The binder covers a face of the target's β-sheet, where nonpolar side chains are bordered by charged ones, and pairs with the strand along its edge. The target is a putative nickel-responsive regulator from Euryarchaeota, and the binder is a 72-residue miniprotein with a short strand, a loop and three helices. All structures and binding effects described here are computed rather than measured, so they may be mistaken.

Target sequence: MSVISISINDELLEKLDKFLHLKGFSTRSEIFREALREYVTTEVWEEEKGPLVVTGMVISSKKSESPLNTIHHKYEHVVETTLHTHLDEKNCLEIFILKGDTKDIKEFLNELKVLSGVKAVRHALISAEV

Starting binder: VKTFDLEMKPTKRRRELVEILMNNPEAFEIFAAELLLILKKYKEKGLSDKELQKMIEEAIERAVEEGRKLLQ

Backbone model:
């Protein structure tokens, strides 16, 4: 078992403590372990320095089309292919093949996740074997 | 950047399959890998958009089926 010490600014600590109460974590250590586990999972796919191929799948409402197109153009340098179809009367399915700088790919996916009308975002790393 | 507008029929079955893909990481990874191979074949062999659409629909079904087997 290892013990580490970190310094953290007061604003971030206040946000963490707020989440402890809102999300039912019992200790700061508990939320840190969960956050580190998630980051290590993300770090594994980011350890690939240089171009990665990432497949993204997005379900969104049809009214999100214009804001989604704006984000698409902002990140077009990493968007190699876009597949678009209607999933049902109210929702669209977009599938992206993303290639390029991992930081920019993560920013693209994160902007989609917080966009109004986007209901789900999933990604998969295709590395080494492709 | 290439964009494809696929005219896949919006069926209840396809929505169910897509939802499974979105919630099953192993199925999603299978589909993601197959999709890259399909797009490569489309480019190399000059397949029609209709053929591309059919191959993608079949890949969704296969990925869901294989993902279920791995969960058992």
């Amino acid at each position: 078992m290892s013990v580490i010490s970190i310094s953290i600014n007061d604003e971030l600590l206040e946000k963490l403590d707020k989440f402890l109460h809102l999300k039912g974590f019992s200790t700061r250590s508990e939320i840190f372990r969960e956050a580190l586990r998630e980051y290590v999972t993300t770090e594994v796919w980011e350890e690939e320095k240089g171009p990665l191929v990432v497949t993204g799948m997005v379900i969104s409402s049809k009214k999100s089309e214009s804001p989604l197109n704006t984000i698409h153009h902002k990140y077009e340098h990493v968007v190699e292919t876009t597949l678009h179809t209607h999933l049902d009367e109210k929702n669209c399915l977009e599938i992206f093949i993303l290639k390029g700088d991992t930081k920019d790919i993560k920013e693209f996916l994160n902007e989609l996740k917080v966009l109004s009308g986007v209901k789900a975002v999933r990604h998969a790393l295709i590395s080494a074997e492709v | 950047v290439k964009t494809f507008d696929l005219e896949m029929k919006p069926t209840k079955r396809r929505r169910e399959l897509v939802e499974i893909l979105m919630n099953n990481p192993e199925a999603f990874e299978i589909f993601a890998a197959e999709l890259l191979l399909i797009l490569k074949k489309y480019k190399e062999k000059g397949l029609s958009d209709k053929e591309l659409q059919k191959m993608i629909e079949e890949a969704i079904e296969r990925a869901v089926e294989e993902g279920r087997k791995l969960l058992q």

Each variant is made from the reference, the best design so far, and compared with it. The starting binder is the first reference, and substitutions carry forward only when a variant takes over that role. Residues belong to the binder unless they are labelled as the target's.

## Variant 1: helices 2 and 3

What does Leu36Tyr/Ile60Val do, enlarging one side chain and trimming another?

Result: The pair is predicted to diminish binding. Leu36 rests against target Val53, Ile97, Ile126 and Val130, whereas tyrosine keeps only the Val53 and Ile126 contacts. Ala32 also loses target Ile126. The rigid ring may fit poorly, but position 60, which has no lasting target contact in either form, could matter through the binder's fold.

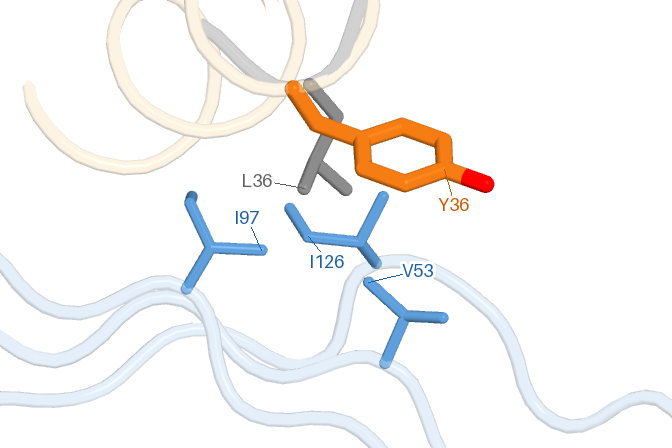
Leu36Tyr is shown with the old side chain gray, the new one orange, and target Val53, Ile97 and Ile126 blue. The close-ups each come from a single predicted structure, whose polar contacts are dashed; the description keeps to bonds found in a majority of the models.

## Variant 2: one more carbon

How much difference can the conservative Val18Leu make in helix 1?

Result: It makes a poorer predicted binder. Valine nestles among target Met57, Ile59, Leu87 and Leu93, and leucine, although larger, loses Ile59 and Leu87 from that set. Both side chains are hydrophobic, so shape is the likely difference.

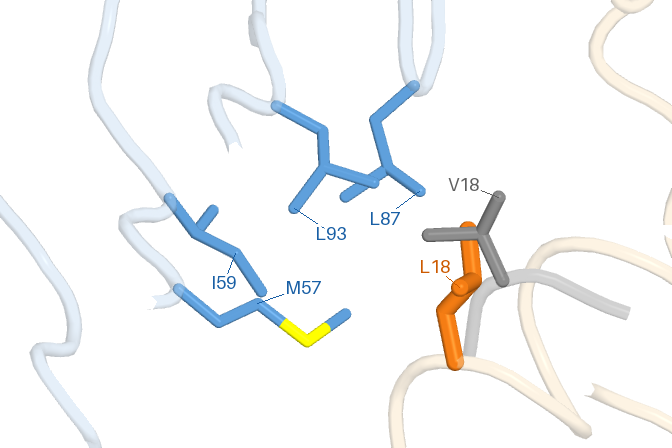
Val18Leu is shown among target Met57, Ile59, Leu87 and Leu93.

## Variant 3: the short strand

How does the binder's strand respond to Lys2Gln/Phe4Thr?

Result: The modelled interaction gets weaker. Backbone hydrogen bonds to target Glu80, Thr82 and His84 survive, and Thr4 still meets target Leu83. However, it misses target Thr81, while Leu35 and Ile56 lose touch with target Leu83. A small polar side chain may cover this nonpolar spot less well, though the two substitutions are not separated here.

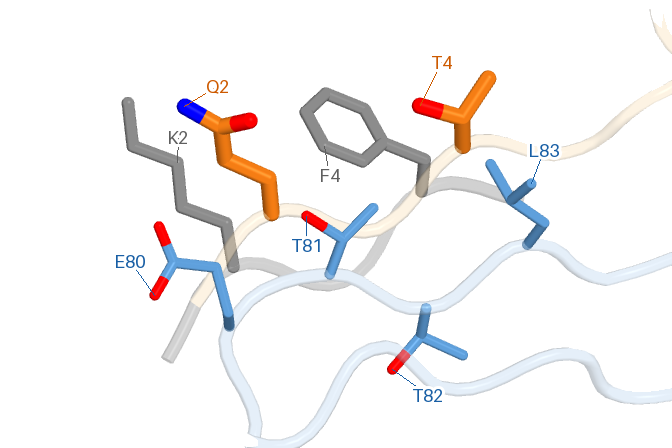
Lys2Gln/Phe4Thr appears beside target Glu80, Thr81, Thr82 and Leu83.

## Variant 4: removing a charge

What happens with Lys2Leu alone?

Result: The substitution is predicted to be harmless but brings no gain, so the reference stays. Leucine makes the same backbone hydrogen bonds to target Glu80 and Thr82, although Thr3 comes away from target Thr82. Position 2 seems to work mainly through its backbone.

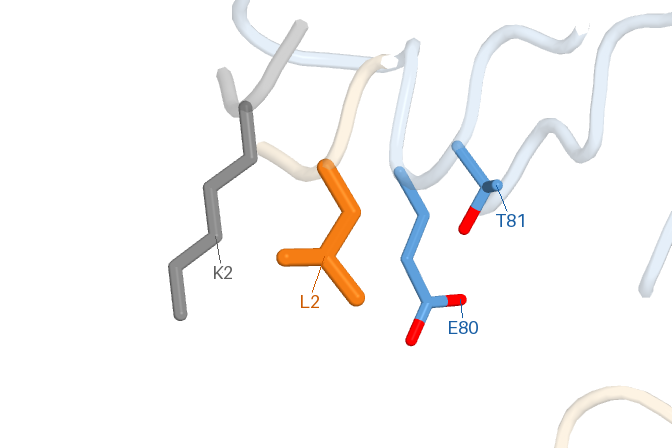
Lys2Leu is shown next to target Glu80 and Thr81.

## Variant 5: an amide and a proline

What follows from Leu36Gln/Ile56Pro, in helices 2 and 3?

Result: The combination is computed to be unfavorable. Gln36 keeps target Val53 and Ile126 but gives up target Ile97 and Val130, and position 56 still touches target Leu83. Leu6 gains packing with target His84 and Thr85. Burying an amide among nonpolar groups is costly, and proline tends to disrupt helices, so either substitution could be responsible.

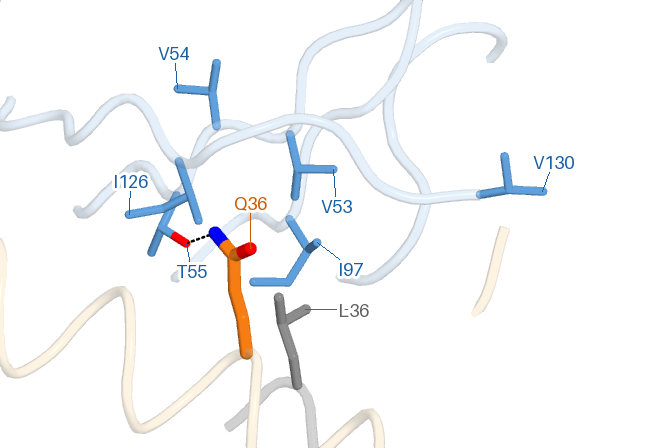
Leu36Gln is shown with target Val53, Ile97, Ile126 and Val130.

## Variant 6: two polar side chains

How does Met22Ser/Ala32Glu fare in helices 1 and 2?

Result: It is a far poorer predicted binder. Met22 spans target Met57, Ile59, Ala120, Val121 and Arg122, while serine holds on to none of them. Glu32 trades alanine's contacts with target Thr55 and Ile126 for target Met57 and a salt bridge to target Arg122, and the binder shifts. The new charge pair apparently cannot make up for the lost packing.

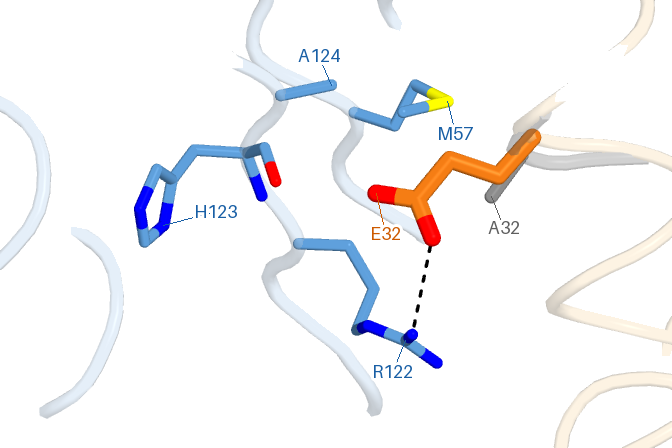
Ala32Glu appears with target Met57, Arg122, His123 and Ala124.

## Variant 7: lysine and isoleucine

What if Phe4Lys/Phe28Ile replaces aromatic rings in the strand and helix 2?

Result: This is predicted to be harmful. Lys4 retains the strand pairing and target Leu83. Phe28 lies against target Met57, Arg122, His123 and Ala124, but isoleucine only grazes target Ala120. The binder moves, and Arg15 switches its salt bridge from target Asp88 to target Glu89. Either a charge beside nonpolar surface or an ill-fitting isoleucine might explain the decline.

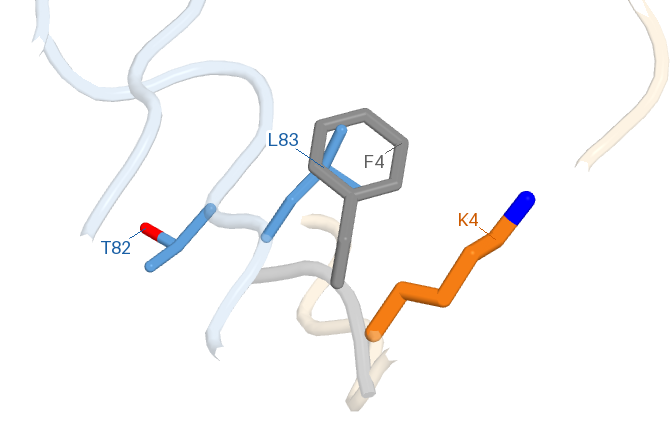
Phe4Lys is shown beside target Thr82 and Leu83.

## Variant 8: two longer side chains

What comes of Pro10Lys/Ala32Leu, in the loop and helix 2?

Result: The modelled interaction gets much weaker. Pro10 sits against target Leu87 and Asp88, whereas lysine just brushes target His86. Leu32 keeps target Thr55 but exchanges target Ile126 for target Ala124. The binder shifts, with Phe28, Leu35 and Leu36 all losing some packing. Leucine may wedge helix 2 away from the sheet, though the loop change could also contribute.

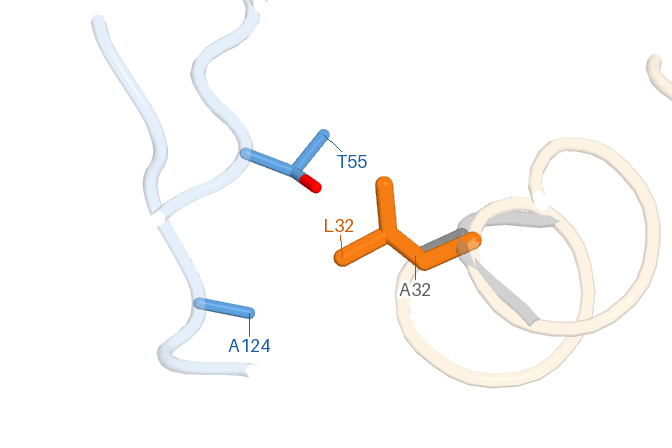
Ala32Leu is shown with target Thr55 and Ala124.

## Variant 9: removing a methyl group

What about going smaller in helix 2, with Ala32Gly?

Result: Predicted binding is about the same, and the reference stays. Contacts with target Thr55 and Ile126 become faint, while Phe28 picks up target Gly56. The alanine methyl group seems to contribute little on balance.

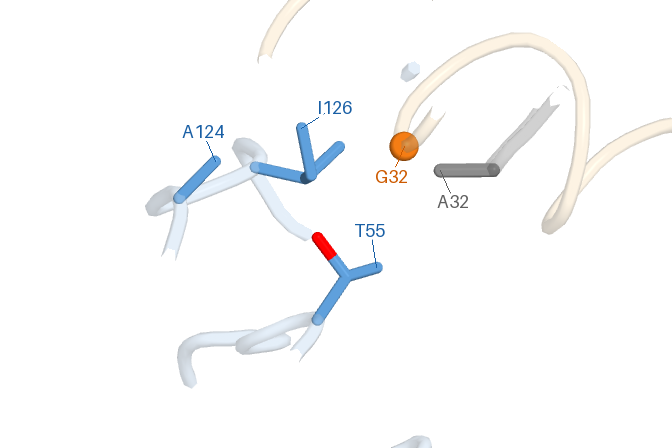
Ala32Gly appears near target Thr55, Ala124 and Ile126.

## Variant 10: valine and glutamine

How does Pro10Val/Leu39Gln affect the loop and helix 2?

Result: It is predicted to diminish binding sharply. Valine loses proline's hold on target Leu87 and Asp88. Gln39 stays against target Ile97, as leucine does, and adds a hydrogen bond to target Thr81. A new hydrogen bond need not repay the cost of taking an amide out of water, and the loop may also miss proline's rigidity.

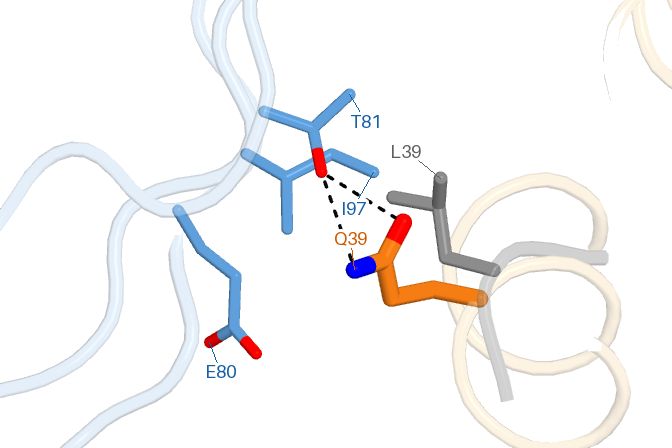
Leu39Gln is shown with target Glu80, Thr81 and Ile97.

## Variant 11: one helical turn apart

Does Ala33Ile/Leu36Met, within helix 2, change the prediction?

Result: It is computed to be roughly neutral and is not kept. Position 33 skims target Ile126 before and after. Met36 retains only that same target residue, losing target Val53, Ile97 and Val130. The contacts do not explain this tolerance, which cautions against blaming the earlier tyrosine and glutamine results on lost contacts alone.

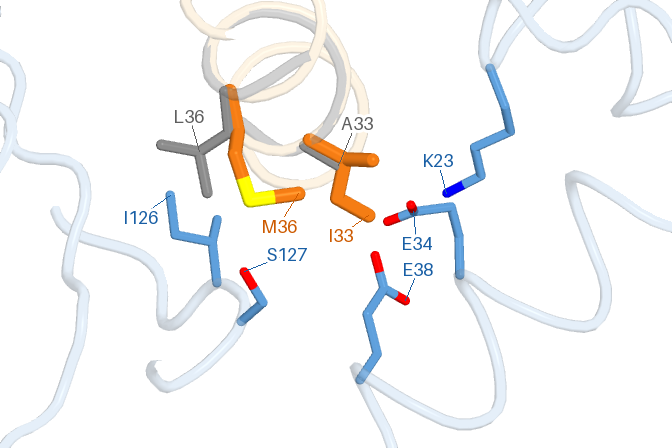
Ala33Ile/Leu36Met appears with target Lys23, Glu34, Glu38, Ile126 and Ser127.

## Variant 12: a ring in the loop

What is the effect of Met8His?

Result: The variant is a poorer predicted binder. Methionine leans on target Thr85, while histidine finds no stable partner. A flexible nonpolar chain probably reaches this surface more easily than a shorter polar ring.

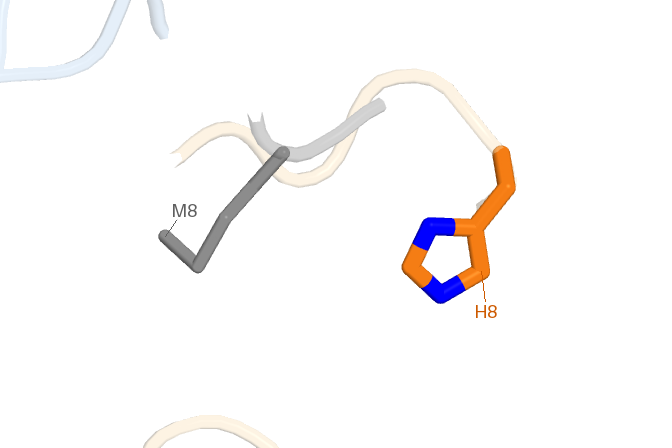
Met8His is shown with no target residue close enough to draw.

## Variant 13: an aromatic in helix 1

How does Met22Tyr compare with the reference?

Result: It is computed to be strongly unfavorable. Tyrosine touches target Ala120 and makes a backbone hydrogen bond with target Arg122, but loses the rest of methionine's packing, including target Met57 and Ile59. Ala32 parts from target Ile126, while Arg14 gains target His86. This lone substitution suggests that the site suits methionine's pliable chain much better than a broad ring.

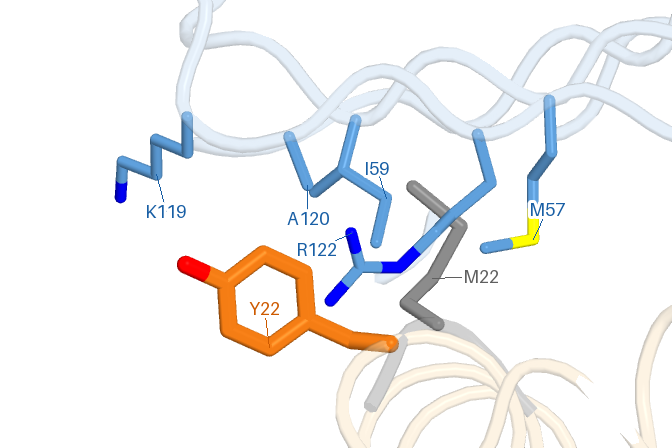
Met22Tyr is shown among target Met57, Ile59, Ala120 and Arg122.

## Variant 14: two leucines

What does Phe4Leu/Phe28Leu do in the strand and helix 2?

Result: The pair is predicted to boost binding, and this variant becomes the reference. Leu4 keeps the backbone hydrogen bonds and target Leu83, though not target Thr81. Unlike isoleucine earlier, Leu28 preserves contact with target Met57, Arg122, His123 and Ala124. Asn23 gains a hydrogen bond to target Arg122, while Met22 loses target Val121 and Ile56 loses target Leu83.

Leucine may supply enough nonpolar surface with an easier fit, but neither substitution can be credited alone. Since some of the same contacts disappear with Lys2Gln/Phe4Thr, those shared losses are unlikely to explain that variant's decline.

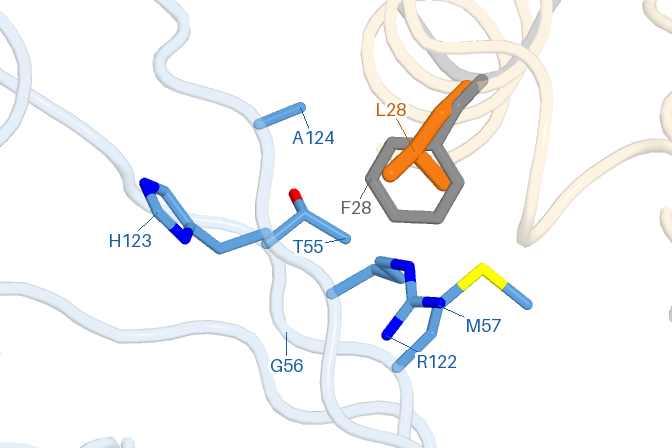
Phe28Leu appears with target Met57, Arg122, His123 and Ala124.

## Variant 15: glycine in a new setting

Does Ala32Gly behave differently with the two leucines in place?

Result: Again the modelled interaction hardly changes, and alanine is retained. Glycine has only glancing contact with target Thr55 and Ile126, while Leu35 gains target Ile97 and Leu39 gains target Thr81. Small adjustments along helix 2 may compensate for the missing methyl group.

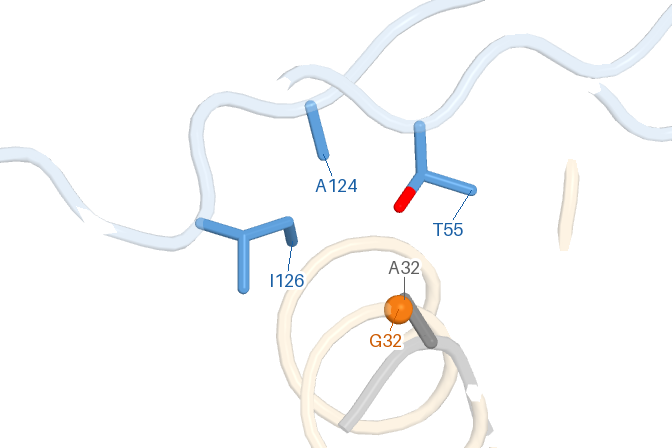
Ala32Gly is shown beside target Thr55, Ala124 and Ile126.

## Variant 16: just past the strand

What happens when Leu6His puts a polar ring early in the loop?

Result: It is predicted to be neither helpful nor harmful, and is not carried forward. Leu6 makes backbone hydrogen bonds with target His84 and Thr85, whereas histidine instead lies against target Leu83 and Thr85. The binder adopts a different pose, so the tie does not show that the two residues are interchangeable.

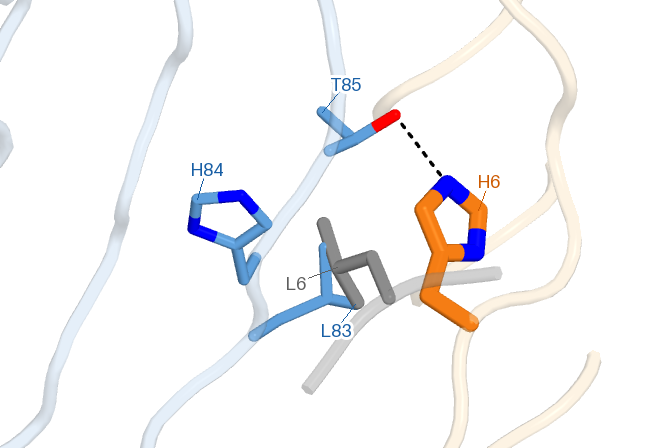
Leu6His appears alongside target Leu83, His84 and Thr85.

## Variant 17: the strand and helix 1

Where does Leu4Val/Met22His lead?

Result: It is predicted to diminish binding. Val4 keeps target Leu83 and the backbone pairing with target Thr82, but loses the pairing with target His84. His22 makes no lasting contact. As the binder shifts, Val18 leaves target Leu93 and Leu21 leaves target Met57. The pattern resembles other replacements of Met22, although valine may share the blame.

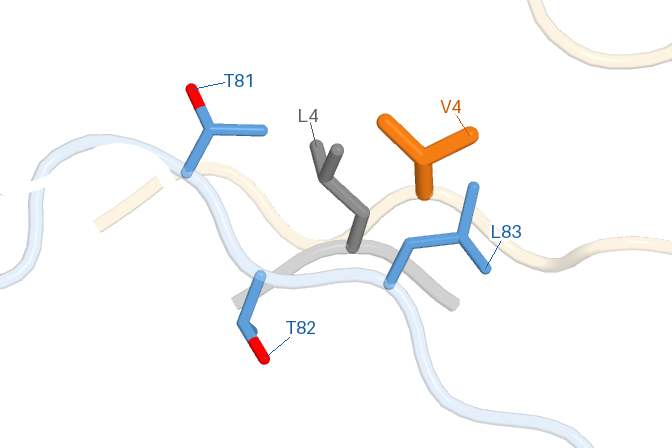
Leu4Val is shown with target Thr81, Thr82 and Leu83.

## Variant 18: methionine and glycine

How does Pro10Met/Ala32Gly fare in the loop and helix 2?

Result: The modelled interaction gets weaker. In this reference, Pro10 only lightly touches target His86, Leu87 and Asp88, and methionine actually settles against target Leu87. Gly32 brings the same contact changes as it does alone, when it is neutral, so suspicion falls on Pro10Met. Proline's value may lie in shaping the loop more than in touching the target.

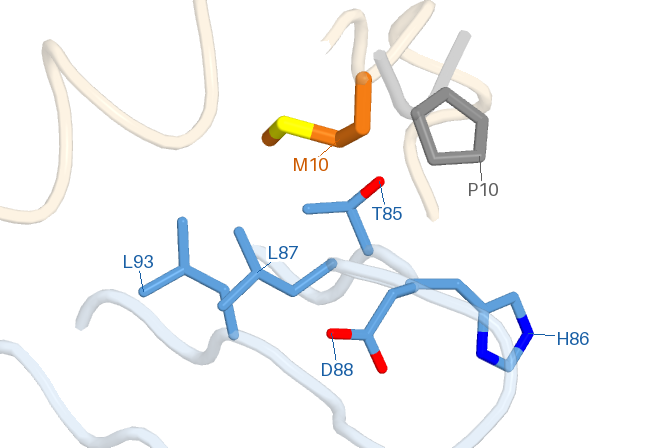
Pro10Met appears near target His86, Leu87 and Asp88.

## Variant 19: the amino terminus

What does Val1Ser do at the tip of the chain?

Result: It is a better predicted binder and becomes the reference. Valine touches target Val79, and serine keeps that contact while adding target Glu80. A small polar residue may suit a chain end beside an acidic group, although no new hydrogen bond is seen.

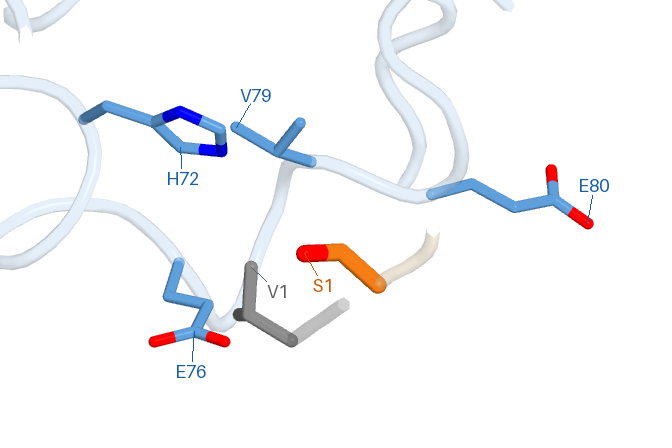
Val1Ser is shown with target His72, Glu76, Val79 and Glu80.

## The resulting design

The best design overall carries Val1Ser/Phe4Leu/Phe28Leu and is a far better predicted binder than the start, with a confidently modelled interface.

Final binder: SKTLDLEMKPTKRRRELVEILMNNPEALEIFAAELLLILKKYKEKGLSDKELQKMIEEAIERAVEEGRKLLQ

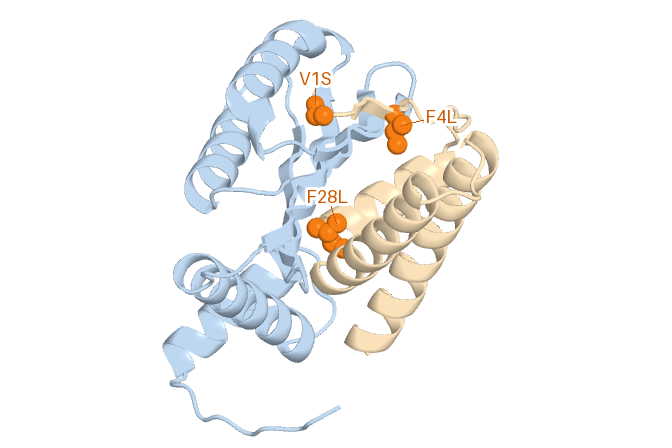
The whole final complex shows the target in pale blue and the binder in pale orange, with side chains that differ from the start as orange spheres.

In this model, Pro25 meets target Glu34 and Arg37, and Glu26 also touches that arginine. Salt bridges join Glu29 to target Arg37 and Lys43 to target Glu80, and Leu71 makes a backbone hydrogen bond with target Arg33. No variant tests these positions, so their contribution is unknown.

For this target, the predictions favor a short strand whose backbone pairs with target Glu80, Thr82 and His84 through positions 2, 4 and 6. Serine is preferred to valine at position 1, and position 2 accepts lysine or leucine. In the loop, the models favor methionine at position 8 against target Thr85 and, apparently, proline at position 10.

Across the sheet, they favor nonpolar side chains of the appropriate shape: valine at position 18 near target Leu87 and Leu93, flexible methionine at position 22 beside target Met57 and Ile59, and leucines, tested together, at positions 4 and 28 against target Leu83 and Met57 respectively. Position 32 does well with alanine or glycine. Leu36 and Leu39 extend the nonpolar face, with methionine tolerated at position 36 alongside Ala33Ile.

The clearest things to avoid, by these predictions, are tyrosine at position 22, leucine at 18 and histidine at 8. Paired substitutions also argue, less directly, against replacing Pro10, putting a bulky or charged residue at position 32, or introducing polar groups at positions 4, 36 and 39. An added hydrogen bond or salt bridge does not rescue the variants that give up well-fitted nonpolar packing.